The target was a primase-helicase zinc-binding domain-containing protein from Aeromonas.

Target sequence: MTMAIKGGASPRFVSDVAAAACGHWPELLAAVGIDTPSRGKHGPCPACGGKDRFRLDDKGGRGTWICSQCGNGDGLDLVCRVFSTPPKEAAELIAPLVGLPAGGLDPIERERIQRQQQARAEQ

Starting nanobody, numbered sequentially along the chain: QVQLVESGGGLVQAGGSLRLSCAASERTDSIKVMGWFRQAPGKEREFVAAIILLIGYTDYADSVKGRFTISRDNNKNTISLQMNSLKPEDTAVYYCAAAPSAQFRRRPEGYDHWGQGTQVTVSS

Predicted structure:
Amino acid sequence: MTMAIKGGASPRFVSDVAAAACGHWPELLAAVGIDTPSRGKHGPCPACGGKDRFRLDDKGGRGTWICSQCGNGDGLDLVCRVFSTPPKEAAELIAPLVGLPAGGLDPIERERIQRQQQARAEQ
Amino acid sequence: QVQLVESGGGLVQAGGSLRLSCAASERTDSIKVMGWFRQAPGKEREFVAAIILLIGYTDYADSVKGRFTISRDNNKNTISLQMNSLKPEDTAVYYCAAAPSAQFRRRPEGYDHWGQGTQVTVSS
């Protein structure tokens, strides 16, 4: 297994972005130019273009979706598909919109955000 | 009605540079993406580059990556295409285009506003 070079993407950066994006996926998707049907309604798939086969459920604020052709995923997965990017690149598009620096959070700030997101998800 | 006007085309020797500009007559909330396409005689219109106006994400055709740079101005109604290391194969009419979403940014069918085009000719 080849390690990423220092300063490259890490699993923590992608997960930090996903945590910070929690609860914000409909607006985040719109901000990066991904057009989706209203939450819970079927419509055109932004990844494949298929009519009436895509639904954004946004379960637990994670931006979850399903397409009868493309499968399913969370909000970052949809960004990956629409822009044909690996998870690090998709996270880089989202990070500025959720106030994260390039390369992720320091540990103290990460814990604060995770507690906030956990409290929001429990309601 | 949005109108797109390209400028900056012309004749240049291989290895040279040109900078194209595209001005949109107005910004509407429905325009999320602007990009460049090109068409050589007898060929289909092909994707060159696109930019997501809000976030600055750029996307390039493989044939121009590393040589061309798309950018947006502070005004947000203008994009540019810096074309370096030009080759005779880059000879084409270059079109500016605008789209309401990013998911089909590489295909002409994803764009609902088009400029009239500007000729770029690269001589050997």

All structures and binding outcomes here were computed rather than measured.

The first mutant changed the binder's glutamine 103 to leucine and phenylalanine 104 to arginine, both in CDR3. Gln103 had hydrogen-bonded to the backbone of target Asp35 and touched Pro46, while Phe104 lay against target Gly49. Predicted binding was greatly weakened relative to the start, which remained the working design. No reliable pose emerged. Leucine's side chain cannot hydrogen-bond, a plausible cause, although the changes were not separated.

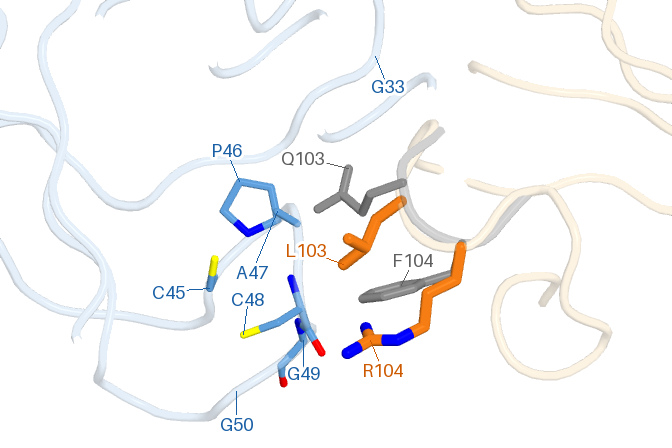
Glutamine 103 to leucine and phenylalanine 104 to arginine, overlaid on the earlier pose, with old side chains gray, new ones orange and target residues, including Pro46 and Gly49, blue. In every panel, a dashed line is a polar contact in that particular model; the description keeps to bonds found in a majority of the models.

In CDR2, isoleucine 52 to arginine and isoleucine 55 to phenylalanine came together. Ile52 had rested on target Phe83, and Ile55 on target Val32 and Leu97. The computed verdict was strongly detrimental. The binder could not be placed with confidence, perhaps because this nonpolar surface had little tolerance for a charge or extra bulk.

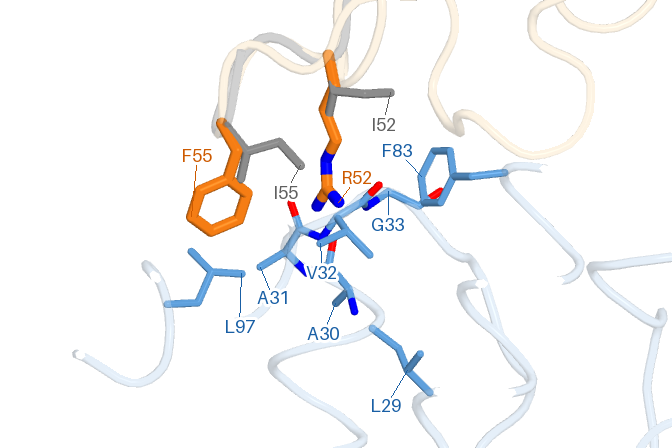
Isoleucine 52 to arginine and isoleucine 55 to phenylalanine, overlaid on the earlier pose near target Val32, Phe83 and Leu97.

The next mutant changed leucine 54 to isoleucine and tyrosine 57 to leucine. Leu54 had touched target Ala31, and Tyr57 the target's helical residues Phe83 and Leu93. Predicted binding strength was far lower than for the working design. There was no dependable pose, but losing a broad ring against Phe83 may have mattered.

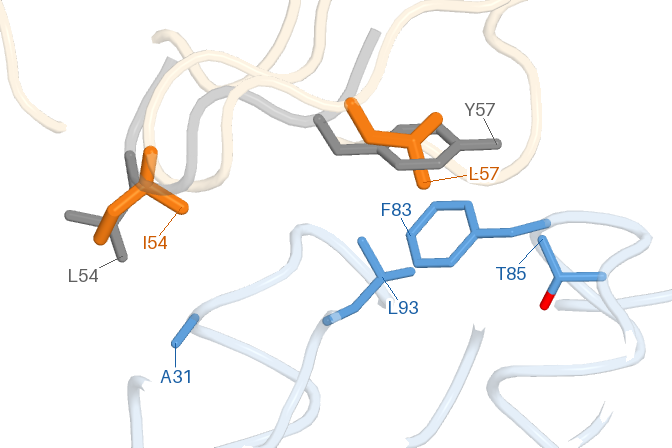
Leucine 54 to isoleucine and tyrosine 57 to leucine, beside target Ala31, Phe83 and Leu93.

Leucine 54 to isoleucine was then paired with tyrosine 57 to phenylalanine, at the same contacts. These substitutions were about neutral for predicted affinity and were not kept. Ile54 only grazed target Ala31 and Val32, while Phe57 lay against target Phe83, Thr85 and Leu93. This mutant differed from the previous one only at position 57, suggesting that an aromatic ring supplied packing that leucine could not.

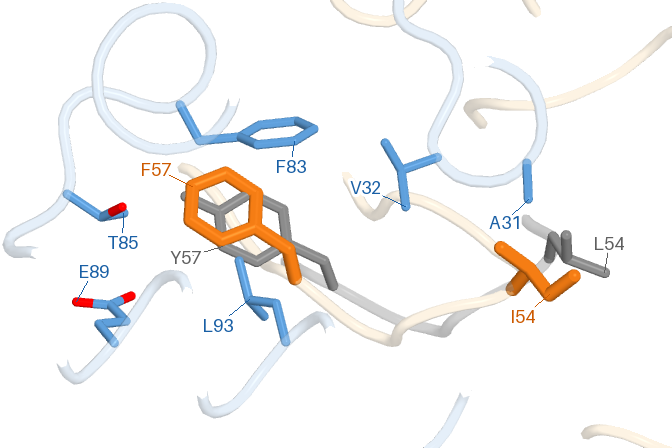
Leucine 54 to isoleucine and tyrosine 57 to phenylalanine, beside target Ala31, Phe83, Thr85 and Leu93.

Leucine 54 to phenylalanine and glutamine 103 to asparagine altered the residues touching target Ala31 and target Asp35 and Pro46, respectively. Were the binder to take on both, the predicted result would be improved binding, so this became the working design. Phe54 stayed on Ala31, Asn103 preserved glutamine's contacts, including the hydrogen bond, and binder Phe104 now reached Pro46. The shorter amide may have drawn CDR3 closer, though either change could have been responsible.

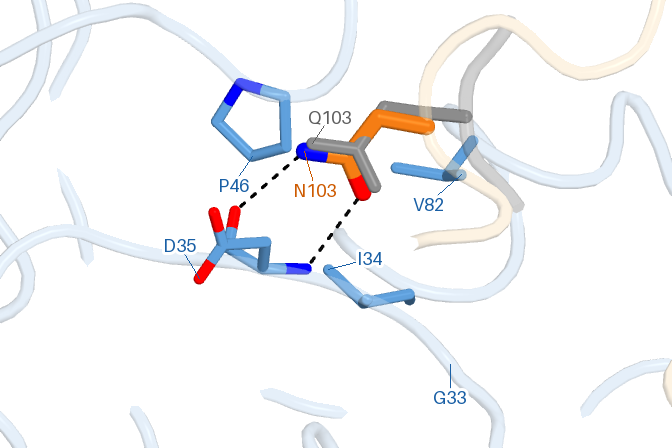
Glutamine 103 to asparagine, beside target Asp35 and Pro46.

Isoleucine 52 to valine and phenylalanine 104 to arginine followed. Ile52 had contacted target Phe83, and Phe104 the target loop at Pro46, Cys48 and Gly49. Predicted binding improved relative to the working design, and both changes were carried forward. Val52 still touched Phe83, whereas Arg104 found no lasting partner. Binder Tyr57 gained a hydrogen bond to the Phe83 backbone as binder Arg105 lost one; Phe54 reached target Leu97, and Ala102 lost its packing against target Gly33. The smaller valine may have let CDR2 settle differently, but neither change was isolated.

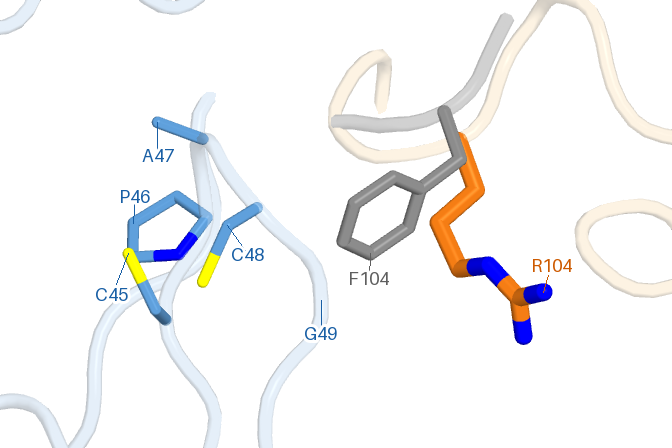
Phenylalanine 104 to arginine, beside target Pro46, Cys48 and Gly49.

Another mutant changed asparagine 103 to arginine and arginine 105 to serine. Asn103 had bonded to the backbone of target Asp35, and Arg105 to that of target Val82 while leaning on Phe83. The pair was predicted to be severely detrimental. No convincing pose was found; one side chain may have been too long, and the other too short, to preserve those bonds.

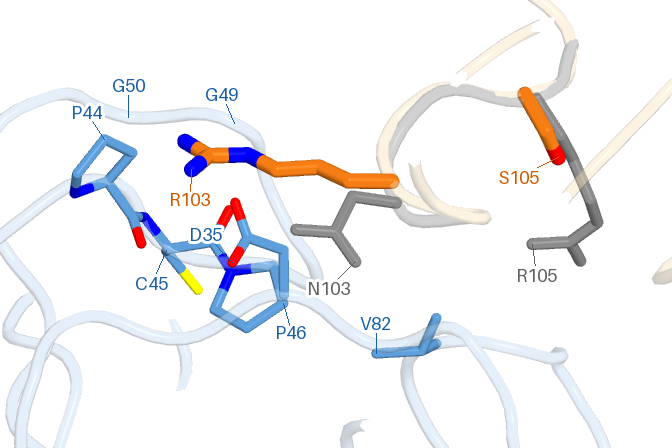
Asparagine 103 to arginine and arginine 105 to serine, overlaid on the earlier pose near target Asp35, Pro46 and Val82.

Valine 52 to leucine and isoleucine 55 to methionine replaced the side chains on target Phe83 and Val32, respectively. Modelled binding seemed much weaker than for the working design, and the pose was uncertain. Both replacements were nonpolar but lacked a branch next to the backbone, suggesting that shape mattered as well as hydrophobicity.

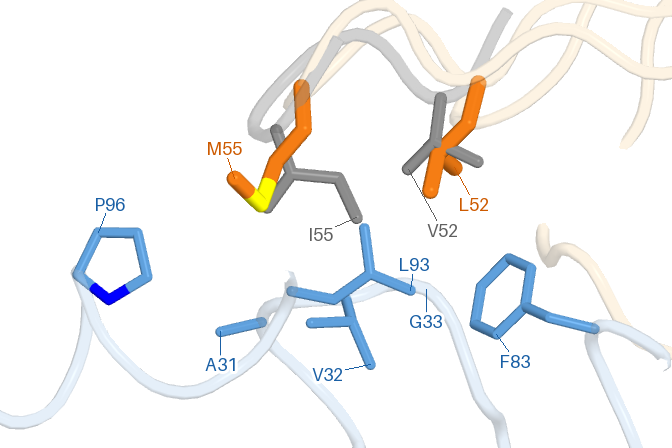
Valine 52 to leucine and isoleucine 55 to methionine, beside target Val32, Phe83 and Leu93.

Lysine 32 to leucine, in CDR1, accompanied arginine 105 to valine. Binder Lys32 had only brushed target Ala30 and Gly33, whereas Arg105 engaged target Val82 and Phe83. The substitutions sharply reduced predicted affinity and left no trustworthy pose. Losing arginine's reach and backbone hydrogen bond seemed the likelier cause.

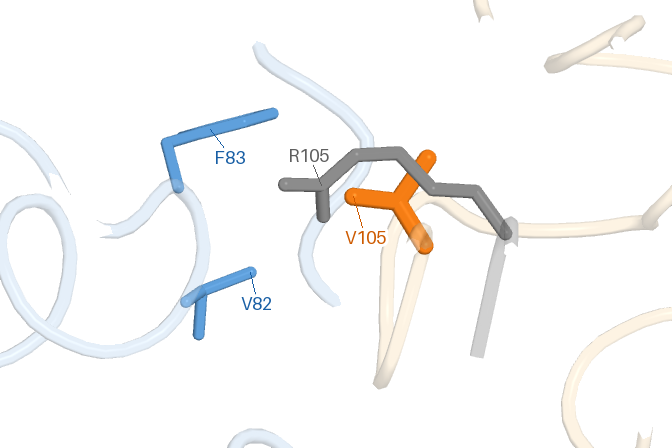
Arginine 105 to valine, beside target Val82 and Phe83.

Next came phenylalanine 54 to asparagine and glycine 110 to serine. Phe54 had rested on target Ala31 and Leu97; Gly110, in CDR3, had no persistent target contact. With both in place, the expected result was an improvement in binding, and this became the working design. Asn54 hydrogen-bonded to the Ala31 backbone, while Ser110 still lacked a steady contact. Binder Arg104 now touched target Ala47 and bonded to the Cys48 backbone, and Ala102 again pressed against target Gly33. The new hydrogen bonds probably helped, though Ser110 might have contributed by shaping CDR3.

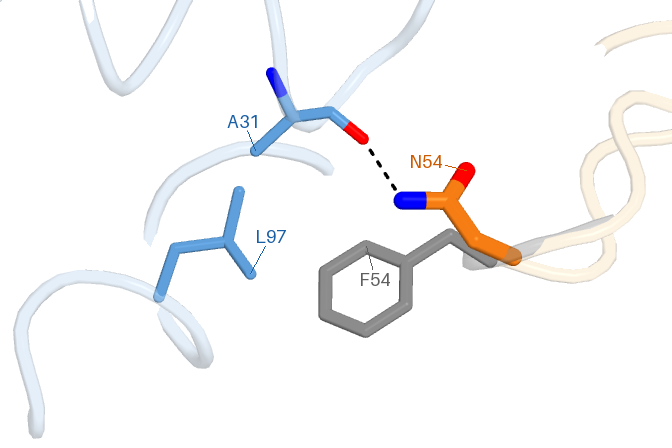
Phenylalanine 54 to asparagine, beside target Ala31 and Leu97.

Isoleucine 55 to leucine and asparagine 103 to leucine altered the residues meeting target Val32 and Asp35, respectively. Computed binding weakened greatly relative to the working design. No pose could be assigned confidently. Removal of the amide at 103 was again a likely cause, possibly compounded by the different branching at 55.

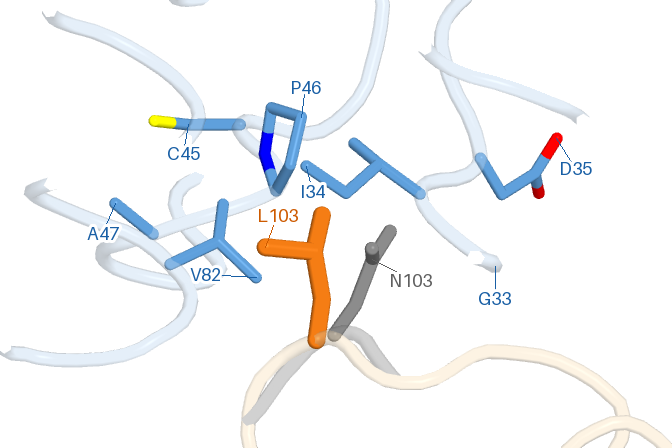
Asparagine 103 to leucine, overlaid on the earlier pose near target Asp35 and Pro46.

Tyrosine 57 to tryptophan was combined with serine 101 to glutamate. Tyr57 had bonded to the backbone of target Phe83 and contacted Phe83, Thr85 and Leu93; Ser101, in CDR3, had skimmed target Gly33 and Asp35. The predicted verdict was heavily detrimental. Trp57 kept the packing but exchanged the backbone bond for one to target Glu89, and Glu101 sat against Asp35. Repulsion between these neighboring carboxylates probably hurt, although the larger ring may also have done so.

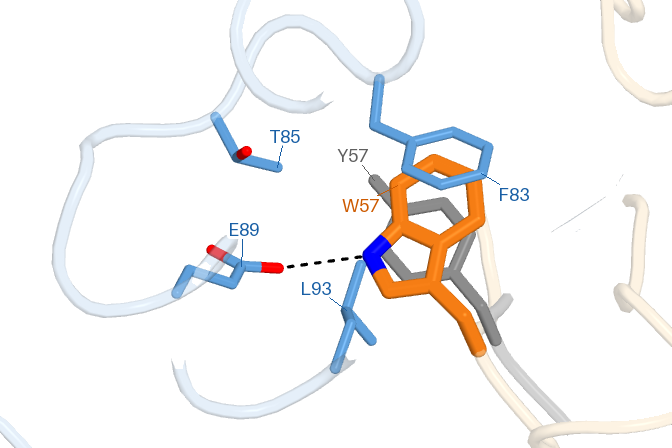
Tyrosine 57 to tryptophan, beside target Phe83, Thr85, Glu89 and Leu93.

A further mutant changed valine 52 to histidine and asparagine 103 to tryptophan. Val52 had touched target Phe83, and Asn103 target Asp35 and Pro46. Predicted binding strength fell far below that of the working design. With no reliable pose to inspect, crowding by the rings and loss of the amide's bond remained conjectures.

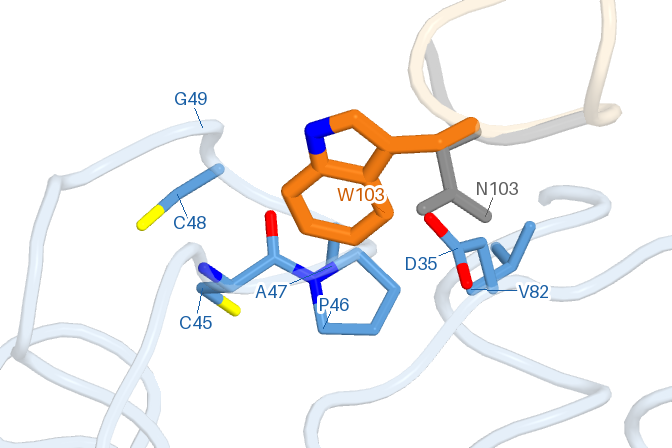
Asparagine 103 to tryptophan, overlaid on the earlier pose near target Asp35, Pro46 and Val82.

Valine 52 to threonine and isoleucine 55 to leucine revisited the contacts with target Phe83 and Val32. The substitutions greatly reduced modelled affinity. Yet Thr52 still met Phe83, and Leu55 touched target Val32 and Leu97, so the contacts did not explain the loss. Placing a hydroxyl against a nonpolar ring may have been costly.

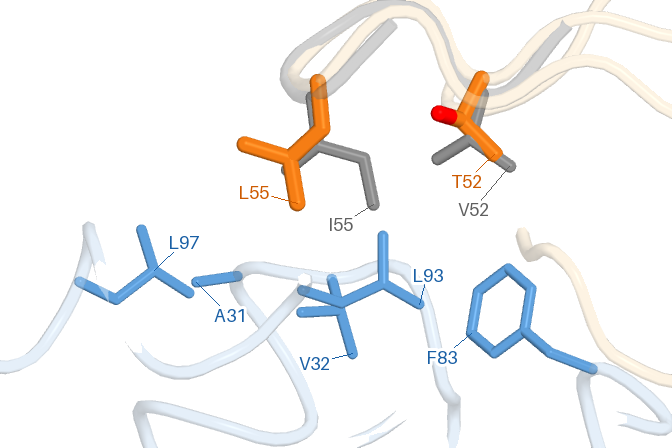
Valine 52 to threonine and isoleucine 55 to leucine, beside target Val32, Phe83 and Leu97.

Asparagine 54 to leucine and arginine 104 to phenylalanine restored two starting residues. Asn54 had bonded to the target backbone at Ala31, and Arg104 at Cys48. Were the binder to revert in this way, the predicted result would be weaker binding. Leu54 touched Ala31 and Phe104 lay along target Pro46 to Gly49, but both hydrogen bonds were gone, suggesting that nonpolar contact did not fully replace them.

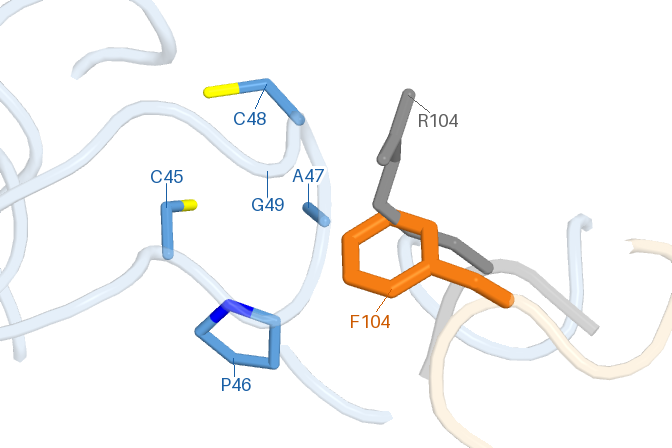
Arginine 104 to phenylalanine, beside target Pro46, Ala47, Cys48 and Gly49.

Tyrosine 57 to lysine and asparagine 103 to leucine replaced the residues bonded to the target backbone at Phe83 and Asp35. Predicted binding was much weakened relative to the working design, and no credible pose emerged. Losing the aromatic ring, the amide or both would fit the earlier results.

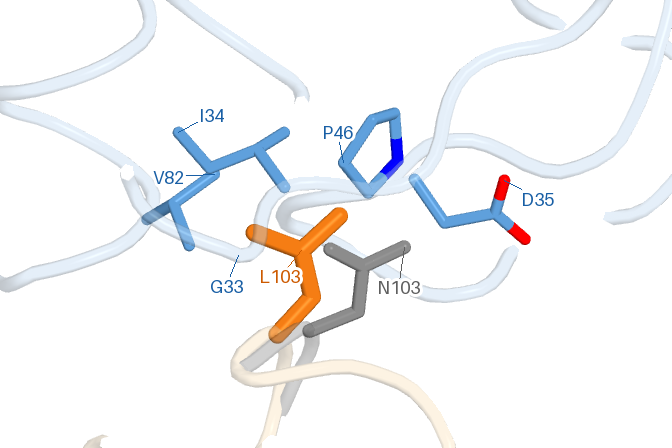
Asparagine 103 to leucine, overlaid on the earlier pose near target Gly33, Asp35 and Pro46.

The best design thus carried isoleucine 52 to valine, leucine 54 to asparagine, glutamine 103 to asparagine, phenylalanine 104 to arginine and glycine 110 to serine. It was predicted to bind far better than the start, with a confidently modelled interface.

Final sequence: QVQLVESGGGLVQAGGSLRLSCAASERTDSIKVMGWFRQAPGKEREFVAAIVLNIGYTDYADSVKGRFTISRDNNKNTISLQMNSLKPEDTAVYYCAAAPSANRRRRPESYDHWGQGTQVTVSS

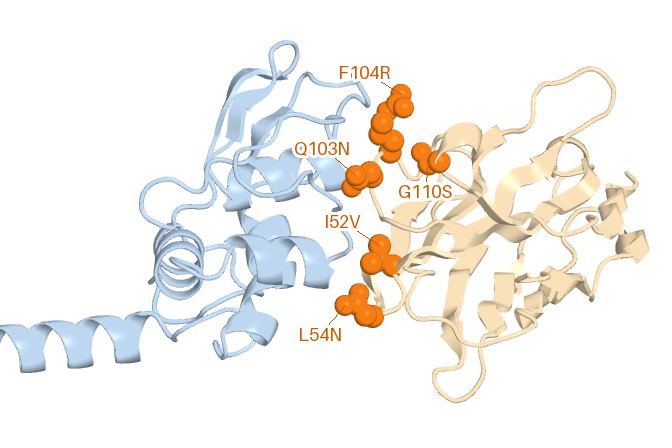
The final complex, with the target pale blue, the binder pale orange and side chains that differ from the start as orange spheres.

The predictions favored a binder that covered the target's nonpolar patch of Val32, Phe83 and Leu93 and hydrogen-bonded to the backbone around it. For the patch, they preferred valine or isoleucine at binder position 52, isoleucine at 55, and tyrosine at 57, where phenylalanine also appeared tolerable. For the backbone, they favored binder Asn54 at target Ala31, Asn103 at Asp35, Arg104 at Cys48, and Arg105 at Val82 and Phe83, with the main chain of binder Ala102 paired to target Gly33. Positions 54 and 104 accepted quite different side chains. Because changes came in pairs, the warnings were less certain individually, but the predictions argued against reshaping 55, putting polar or differently branched residues at 52, removing the ring at 57, replacing the amide at 103 or the arginine at 105, and bringing a negative charge beside target Asp35.